Scientist: The target is an N-acetyltransferase from Synechococcales: MSAELRSYYHGRWLFWLPAWPRLTLQRWLEGHGLPVGQLQQLLDENCFWARGRCAADLLRCLCGSDVVVSIWRNEQLVAIGRASSDGIYRAVLWDVVVSKDQQGKGAGRTVVERLLAAPLVHRAERIYAMTTQQQGFYERLGFRCETRQRLMLLER

The starting minibinder is: MDPGDTTRVFLQNGRTAFLAVEEGDRVRIYFFYLNDDGSVSVSSSEYPREEIDEAIERAYEEARRRQ

Modelled complex:
């Protein structure tokens, strides 16, 4: 097993772009996967917390996600979201981003609904999301602002 | 969502992954299996869009059984 594939020991698909398996993964990405360059552009243009993420780190981030939902219009990536979940107790939604020209048209709702319906996520007892200015959006989707637990942050 | 839009849902679990691509009134689910030699085996099936949640659930359970 090549060094680029060692991550498979963690029970997850990883979409690495090493020289040799690259052709198989590249064909998959071109036909069926998530083009990381378009994701990079979507994040750079539409959210402050995710600007400047390099393609290699984004790919690793996506490979570490249990669910990724993307919405496409005429082969352009216009919305994304991802989730992590233990499939039993806790799931977290991450990086729900909609391009500015598609906001207010239901893409964000579609992304979150698909994330919530995914097997690993809908089986979790609690599903978390963090937002700075979109509380009303999440409340309309059935979330409530949690007031008895505190979000604790460690910055490195 | 416009009829020309697609929604793509990627899930992974262990050595398996699947991608559901819904477009119009159809959904196509790709099943991926990571072989011991690092290669990927791929198959797919197509379903009516209203069956997408059941199709994804079935694919997920089938993938779990292969681990």
């Amino acid at each position: 097993m090549s060094a680029e594939l060692r991550s498979y020991y963690h029970g997850r698909w990883l979409f690495w772009l090493p020289a040799w398996p690259r052709l198989t993964l590249q064909r998959w990405l071109e036909g069926h996967g998530l083009p990381v360059g378009q994701l990079q552009q979507l994040l750079d243009e539409n959210c402050f917390w995710a600007r400047g993420r390099c393609a290699a780190d984004l790919l690793r981030c996506l490979c570490g996600s249990d669910v990724v939902v993307s919405i496409w219009r005429n082969e352009q990536l216009v919305a994304i979201g991802r989730a992590s979940s233990d499939g039993i107790y806790r799931a977290v939604l991450w990086d729900v981003v909609v391009s500015k020209d598609q906001q207010g048209k239901g893409a964000g709702r579609t992304v979150v609904e698909r994330l919530l319906a995914a097997p690993l996520v809908h089986r979790a007892e609690r599903i978390y999301a963090m937002t700075t200015q979109q509380q009303g959006f999440y409340e309309r989707l059935g979330f409530r602002c949690e007031t008895r637990q505190r979000l604790m942050l460690l910055e490195r | 969502m416009d009829p020309g839009d697609t929604t793509r849902v990627f899930l992974q679990n262990g050595r398996t992954a699947f991608l559901a691509v819904e477009e119009g009134d159809r959904v196509r689910i790709y099943f991926f299996y990571l072989n011991d030699d690092g290669s990927v085996s791929v198959s797919s099936s197509e379903y009516p869009r209203e069956e997408i949640d059941e199709a994804i659930e079935r694919a997920y359970e089938e993938a779990r059984r292969r681990q």

Every structure and outcome we discuss comes from computation rather than measurement.

The first step is R8->Y + Q12->K + S45->K. In the binder's first strand, R8 pairs with the backbone of target S70, rests on W72 and forms a salt bridge with E75. Q12 touches target R12 and hydrogen-bonds to the backbones of W13, C63, S65 and D66. S45 has no lasting contact. Is predicted binding unchanged?

Colleague: No, it goes up, and this becomes the running best. The binder shifts. Y8 keeps target S70 and W72, K12 keeps target C63 and D66, and K45 stays free. An aromatic ring may suit the tryptophan, though no mutation is isolated.

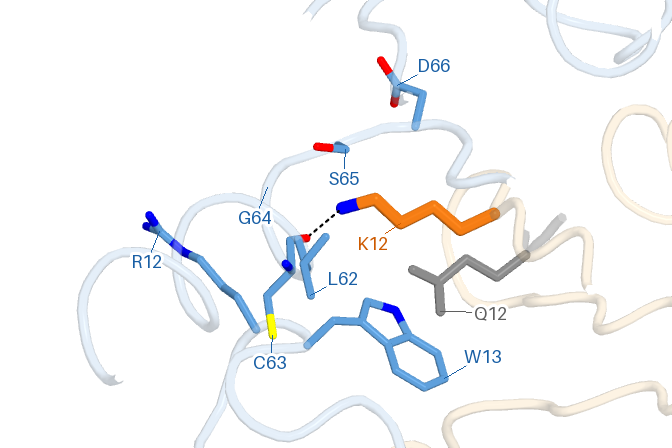
Q12->K near target C63, S65 and D66, with the old side chain gray, the new one orange and target residues blue. Here and below, any dashes link polar atoms that lie close in one sampled model; the discussion ignores those that don't recur across predictions.

Scientist: Binder T7 grazes target I71 and its surroundings, E22 forms a salt bridge with target R114, and helix residue Y60 covers target P119 and L120. Does T7->H + E22->K + Y60->D compromise predicted binding?

Colleague: Yes, severely. No reliable bound arrangement emerges, so the new contacts are unknown. Plausibly, lysine repels target R114 and aspartate suits the nonpolar patch poorly.

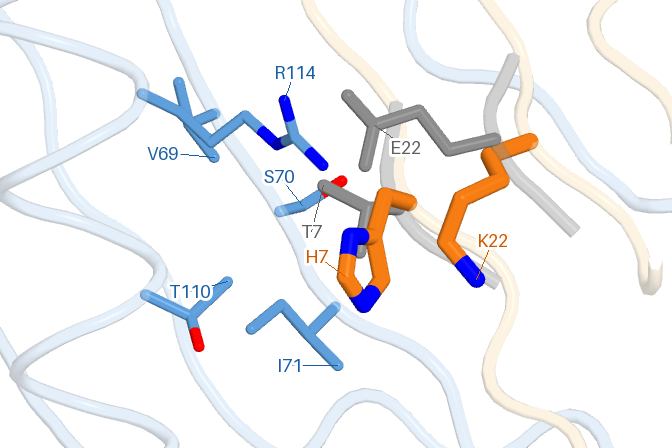
T7->H and E22->K, with target I71, T110 and R114.

Scientist: Binder D2 forms a salt bridge with target R73, L11 touches target V67, and N13 has no regular partner. Which way, if any, does D2->H + L11->I + N13->F move predicted binding?

Colleague: Sharply upward, and all three carry forward. In a shifted pose, H2 rests on target R73, I11 reaches target V67 and A118, and F13 meets target L120. Fuller burial of this hydrophobic patch is a likely contributor.

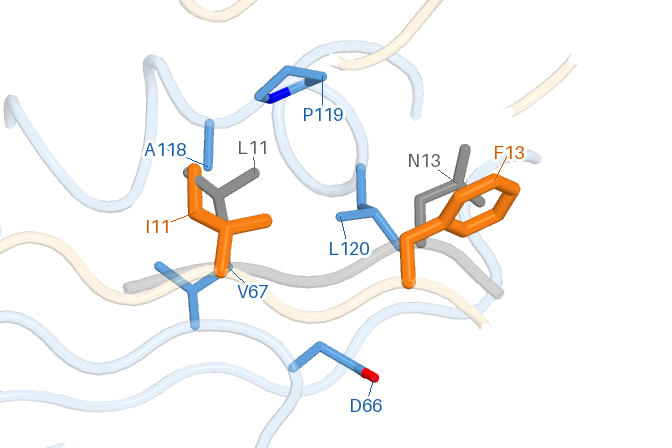
L11->I and N13->F, with target V67, A118 and L120.

Scientist: Binder Y8 lies against target W72, and F10 against target W16. Does Y8->R + F10->Y weaken or strengthen the modelled grip?

Colleague: It weakens it, so neither stays. R8 retains target W72 and Y10 adds a hydrogen bond to target W16, while binder T7 loses target I71. With contacts both gained and lost, the cause is unclear.

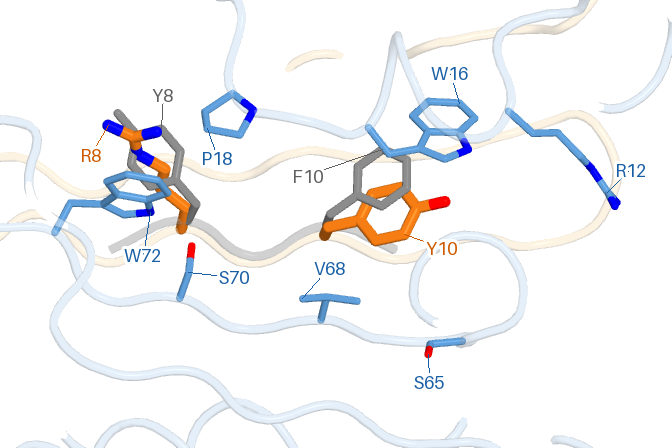
Y8->R and F10->Y, with target W16, V68 and W72.

Scientist: Binder F13 touches target L120, and loop residue R49 sits near the similarly charged target R114. True or false: F13->W + R49->P boosts predicted affinity.

Colleague: False; it goes down. W13 still meets target L120, and the charge conflict disappears, so contacts don't explain it. The larger ring may fit less well, or proline may strain the loop.

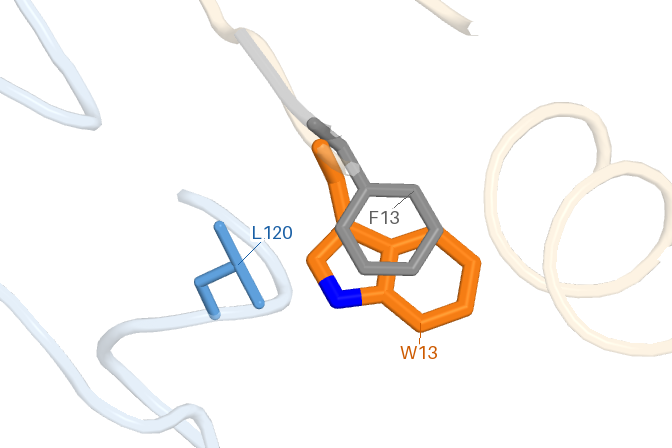
F13->W beside target L120.

Scientist: Binder H2 rests on target R73, K12 pairs with the backbone of target D66, and R28 has no lasting contact. Does H2->Y + K12->Y + R28->N leave computed binding unchanged?

Colleague: No, it drops. The binder moves, and Y2 adds target K105, but Y12 only brushes target D66 and L120. Losing the backbone bond at this end of the strand may outweigh the gain.

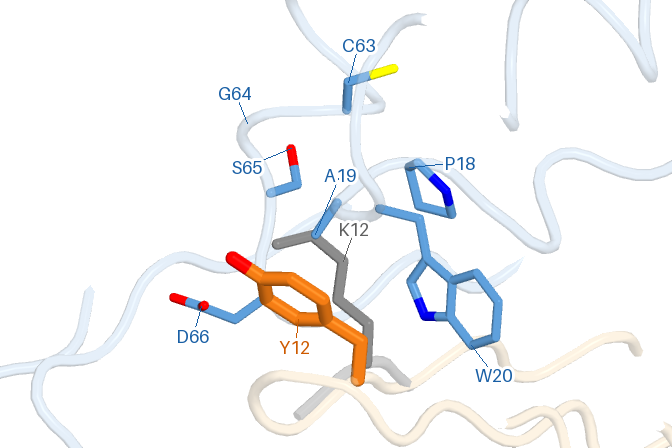
K12->Y, with target C63, S65 and D66.

Scientist: Neither binder G14, in a loop, nor L19, in the second strand, consistently touches the target. Does G14->E + L19->V compromise predicted binding relative to the running best?

Colleague: Yes, it does. E14 finds no partner, V19 just grazes target Y8, and binder K12 loses its backbone bond to target D66. Glycine's flexibility may help the nearby strand pair properly.

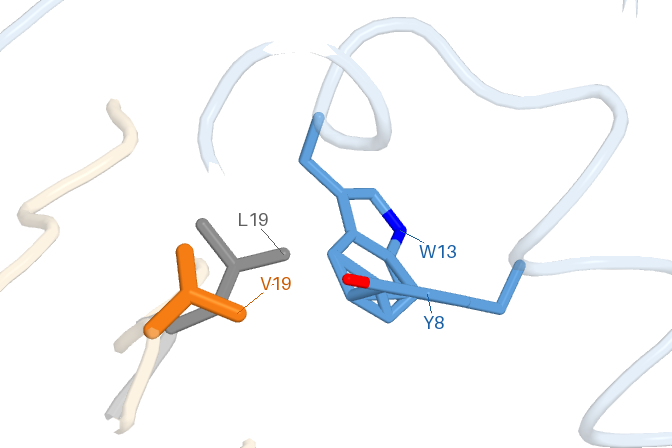
L19->V, with target Y8 and W13.

Scientist: Binder F18, in the second strand, has no stable target contact, while Y60 lies over target P119, L120 and R123. In what direction, if any, does F18->I + Y60->F move expected binding?

Colleague: Upward, giving a new running best. F60 keeps the same partners, I18 stays off the interface, and binder I52 gains target R114. The tyrosine hydroxyl seems dispensable on this largely nonpolar patch, although the gain could come from within the binder's fold.

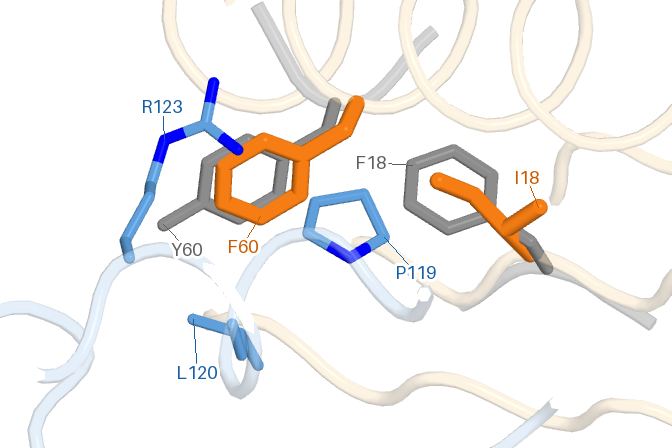
Y60->F and F18->I, with target P119, L120 and R123.

Scientist: Binder T6 pairs with the backbone of target W72, Y8 lies against that tryptophan, and helix residue I52 touches target R114. Does T6->R + Y8->I + I52->L loosen or tighten the predicted hold?

Colleague: It loosens it greatly. Those contacts survive, and R6 adds a hydrogen bond to the backbone of target H32, but the binder sits differently. Nothing in the contacts accounts for so large a loss.

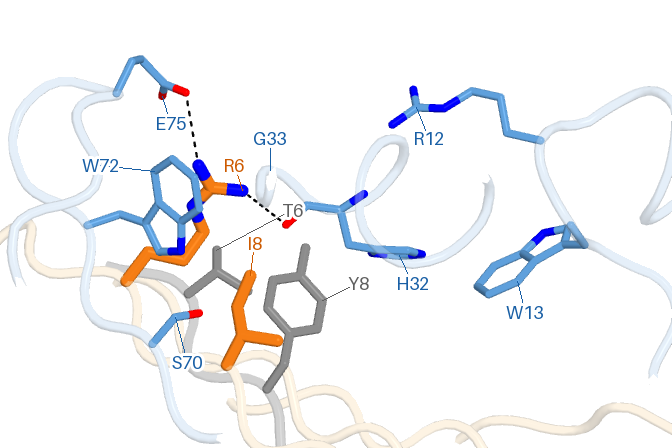
Y8->I and T6->R, with target H32, S70 and W72.

Scientist: Binder F10 pairs with the backbone of target V68, and third-strand L34 touches target W20. True or false: F10->W + L34->S raises computed affinity.

Colleague: False; it stays about level, and the running best stands. Despite a shift, W10 keeps the pairing and adds target W16, while S34 still meets target W20. Either both sites tolerate a change in size or the effects cancel.

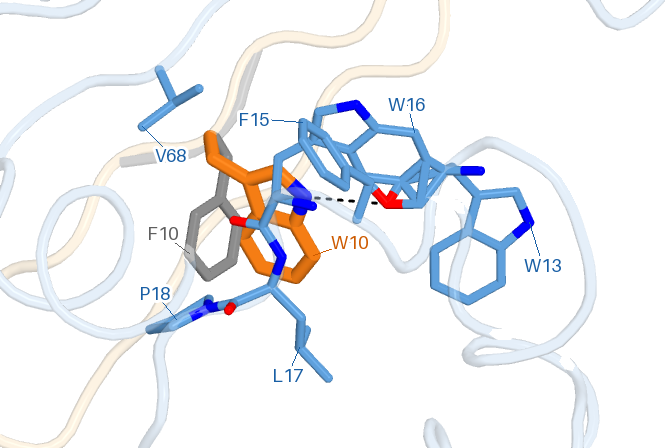
F10->W, with target W16 and V68.

Scientist: Binder Y8 contacts target S70 and W72, I11 nestles among target V67, A118 and L120, and K12 bonds to target C63 and D66. Does Y8->R + I11->L + K12->G leave predicted binding unchanged?

Colleague: No, it falls steeply. In the altered pose, R8 gains a backbone partner in target G33, but L11 trades target A118 and L120 for P119. G12 hardly reaches target D66, and binder F13 loses target L120. Flexible glycine and the reshaped side chain beside it probably loosen this end of the strand.

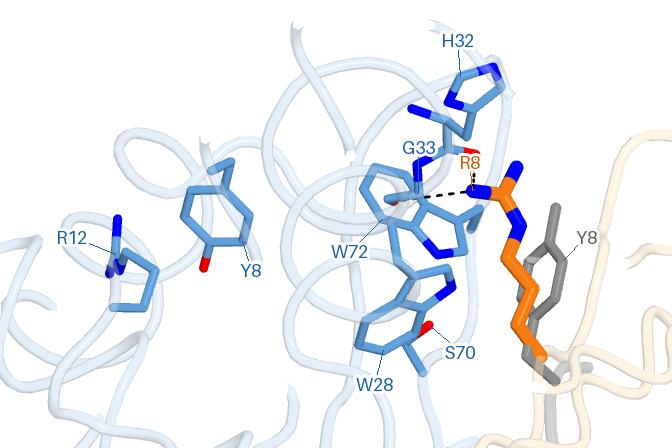
Y8->R, with target G33, S70 and W72.

Scientist: Binder T7 touches target I71, F10 pairs with target V68, S39 has no regular partner, and helix residue R64 sits near target R123. Does T7->V + F10->S + S39->T + R64->E compromise modelled binding?

Colleague: No, it improves it, and all four are kept. The pose changes: V7 touches target I71 and T110, S10 adds a hydrogen bond to target H32, T39 skims target R22, and E64 forms a salt bridge with target R123. Binder Y8 and K12 also gain bonds to target Y9 and E30, respectively. Turning repulsion into attraction plausibly helps, but the credit belongs to the set.

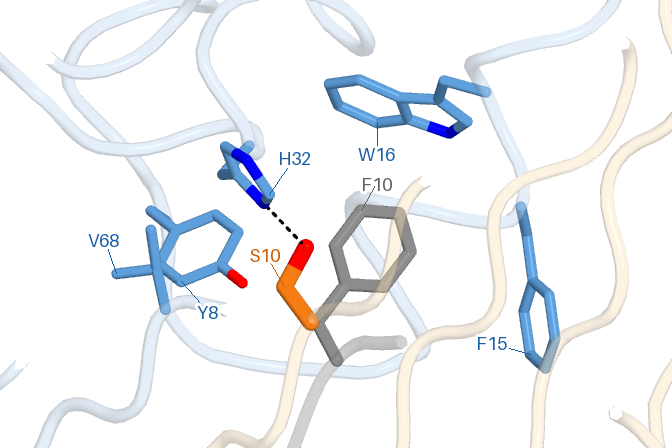
F10->S, with target H32 and V68.

Scientist: Binder Y8 now contacts target Y8, Y9, S70 and W72. Helix residue E57 hydrogen-bonds to target H122 and forms a salt bridge with R123. Which way, if any, does Y8->R + E57->N move predicted binding?

Colleague: It stays roughly put, so the running best remains. R8 keeps only target S70 and W72, and N57 merely brushes target P119 and R123. The lost contacts may be dispensable, or offset by new ones from binder M1 and D5 to target K105 and R73.

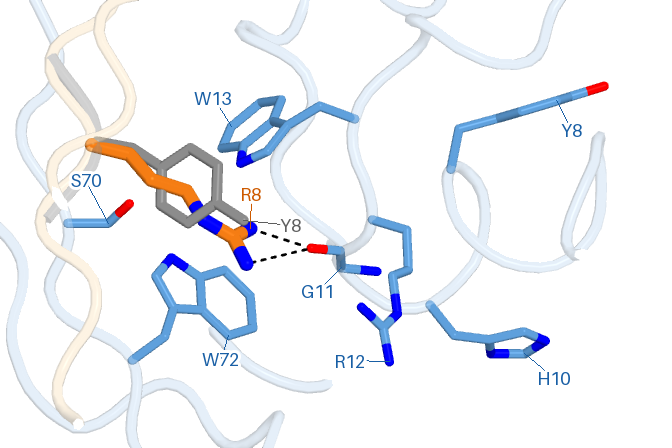
Binder Y8->R, with target Y8, S70 and W72.

Scientist: Binder M1 grazes target T110, T6 pairs with target W72, and I11 contacts target V67, A118 and L120. Does M1->D + T6->V + I11->L weaken or strengthen the computed grip?

Colleague: It weakens it. D1 skims target K105 and V6 preserves the pairing, while L11 exchanges target L120 for P119. Leucine again misses L120, which suggests that isoleucine's branching fits this patch better.

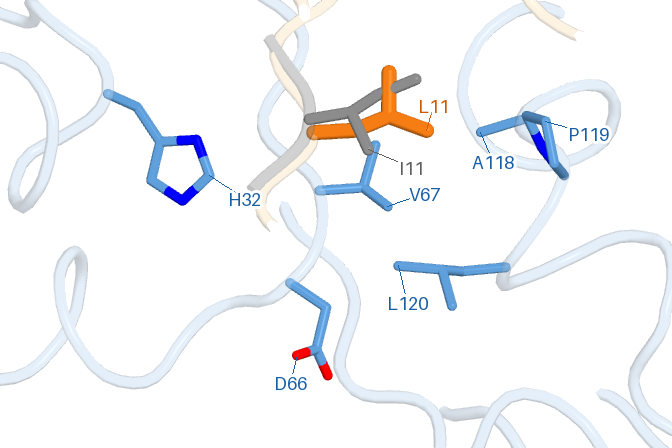
I11->L, with target V67, A118, P119 and L120.

Scientist: Binder loop residues G4 and D37 lightly touch target W72 and R22, respectively. F13 rests on target L120, and E22 forms a salt bridge with target R114. True or false: G4->K + F13->V + E22->V + D37->E boosts expected affinity.

Colleague: False; it declines. The binder shifts, K4 only skims target W72 through N74, and V13, V22 and E37 have no lasting partners. Valine is probably too short at position 13 and cannot replace the charge at 22.

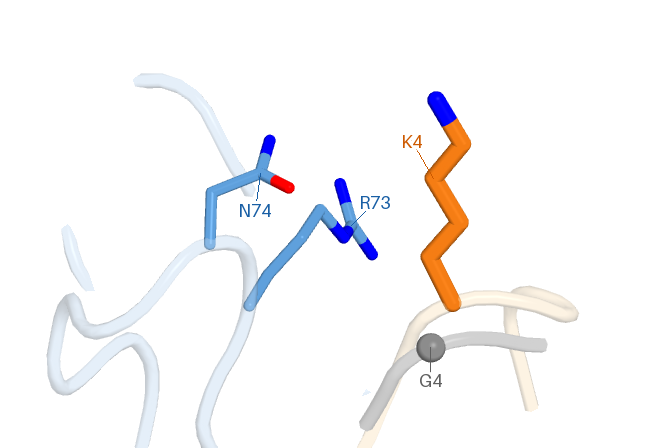
G4->K, with target R73 and N74.

Scientist: Binder T6 pairs with target W72, Y8 sits among target Y8, Y9 and W72, and A17 grazes target L29. Does T6->I + Y8->E + A17->S leave predicted binding as it is?

Colleague: No, it goes down. I6 keeps the pairing, E8 bonds to target R22 and W72, and S17 meets target P18. In this changed pose, binder S10 loses target H32, and K12 its bond to target E30. The new contacts may not repay those losses.

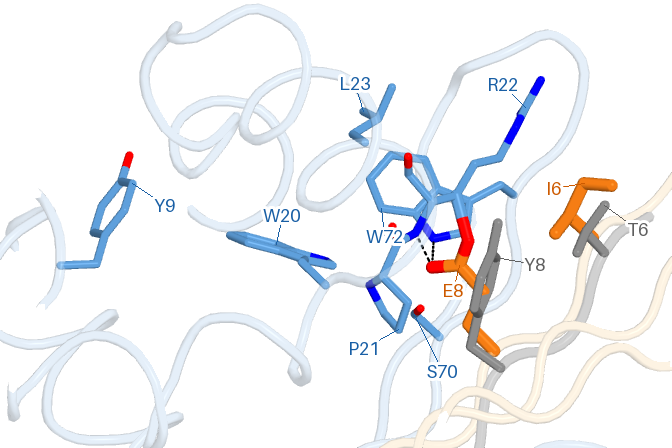
Y8->E and T6->I, with target P21, R22 and W72.

Scientist: Binder Y8 has those same aromatic neighbours, I11 covers target V67, A118 and L120, and E22 pairs its charge with target R114. Does Y8->M + I11->D + E22->Q compromise predicted binding?

Colleague: Yes, drastically, and the binder can no longer be placed with confidence. Putting aspartate's charge into a hydrophobic patch is a likely cause, perhaps compounded by removing the ring and the salt bridge.

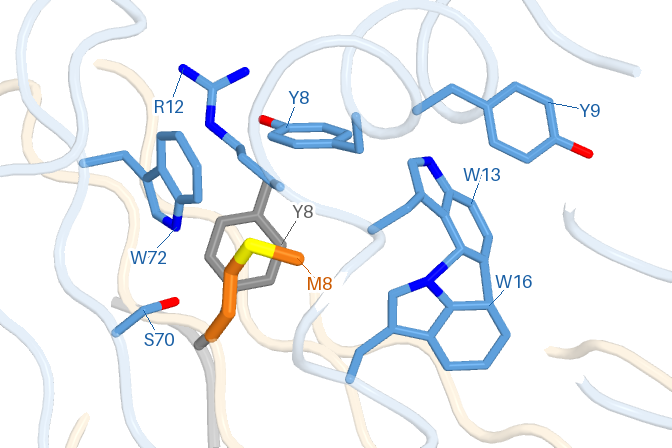
Binder Y8->M, with target Y8, Y9 and W72.

Scientist: Which design is best overall?

Colleague: The one combining R8->Y + Q12->K + S45->K, D2->H + L11->I + N13->F, F18->I + Y60->F, and T7->V + F10->S + S39->T + R64->E. It is predicted to bind far better than the start, with a confidently modelled interface: MHPGDTVYVSIKFGRTAILAVEEGDRVRIYFFYLNDDGTVSVSSKEYPREEIDEAIERAFEEAERRQ

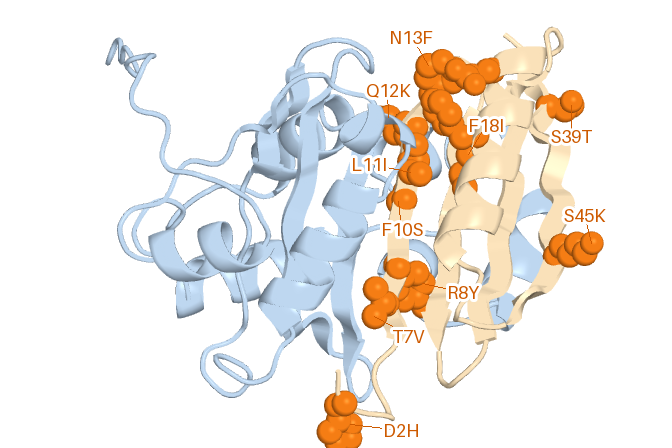
The whole final complex, with the target pale blue, the binder pale orange and side chains that differ from the start as orange spheres.

Scientist: What does this target want from a binder?

Colleague: The predictions favor a strand whose positions 6, 8, 10 and 12 pair with the backbones of target W72, S70, V68 and D66. Between them sit nonpolar side chains: binder V7 on target I71, V9 on target V69, and I11 on target V67, A118 and L120. Binder F13 and the helix's I56 and F60 cover the patch at target P119 and L120.

Around that core, they favor acids facing arginines, with binder E22 at target R114 and E64 at target R123. Binder position 10 accommodates serine or an aromatic ring. Tyrosine suits position 8, although both it and E57 can be replaced together at little predicted cost.

Because mutations come in groups, the warnings are inferences. The predictions disfavor aspartate at binder positions 11 and 60, leucine at 11, valine or tryptophan at 13, losing the acid at 22, and changes around 12 and 14 that unpair the strand from target D66.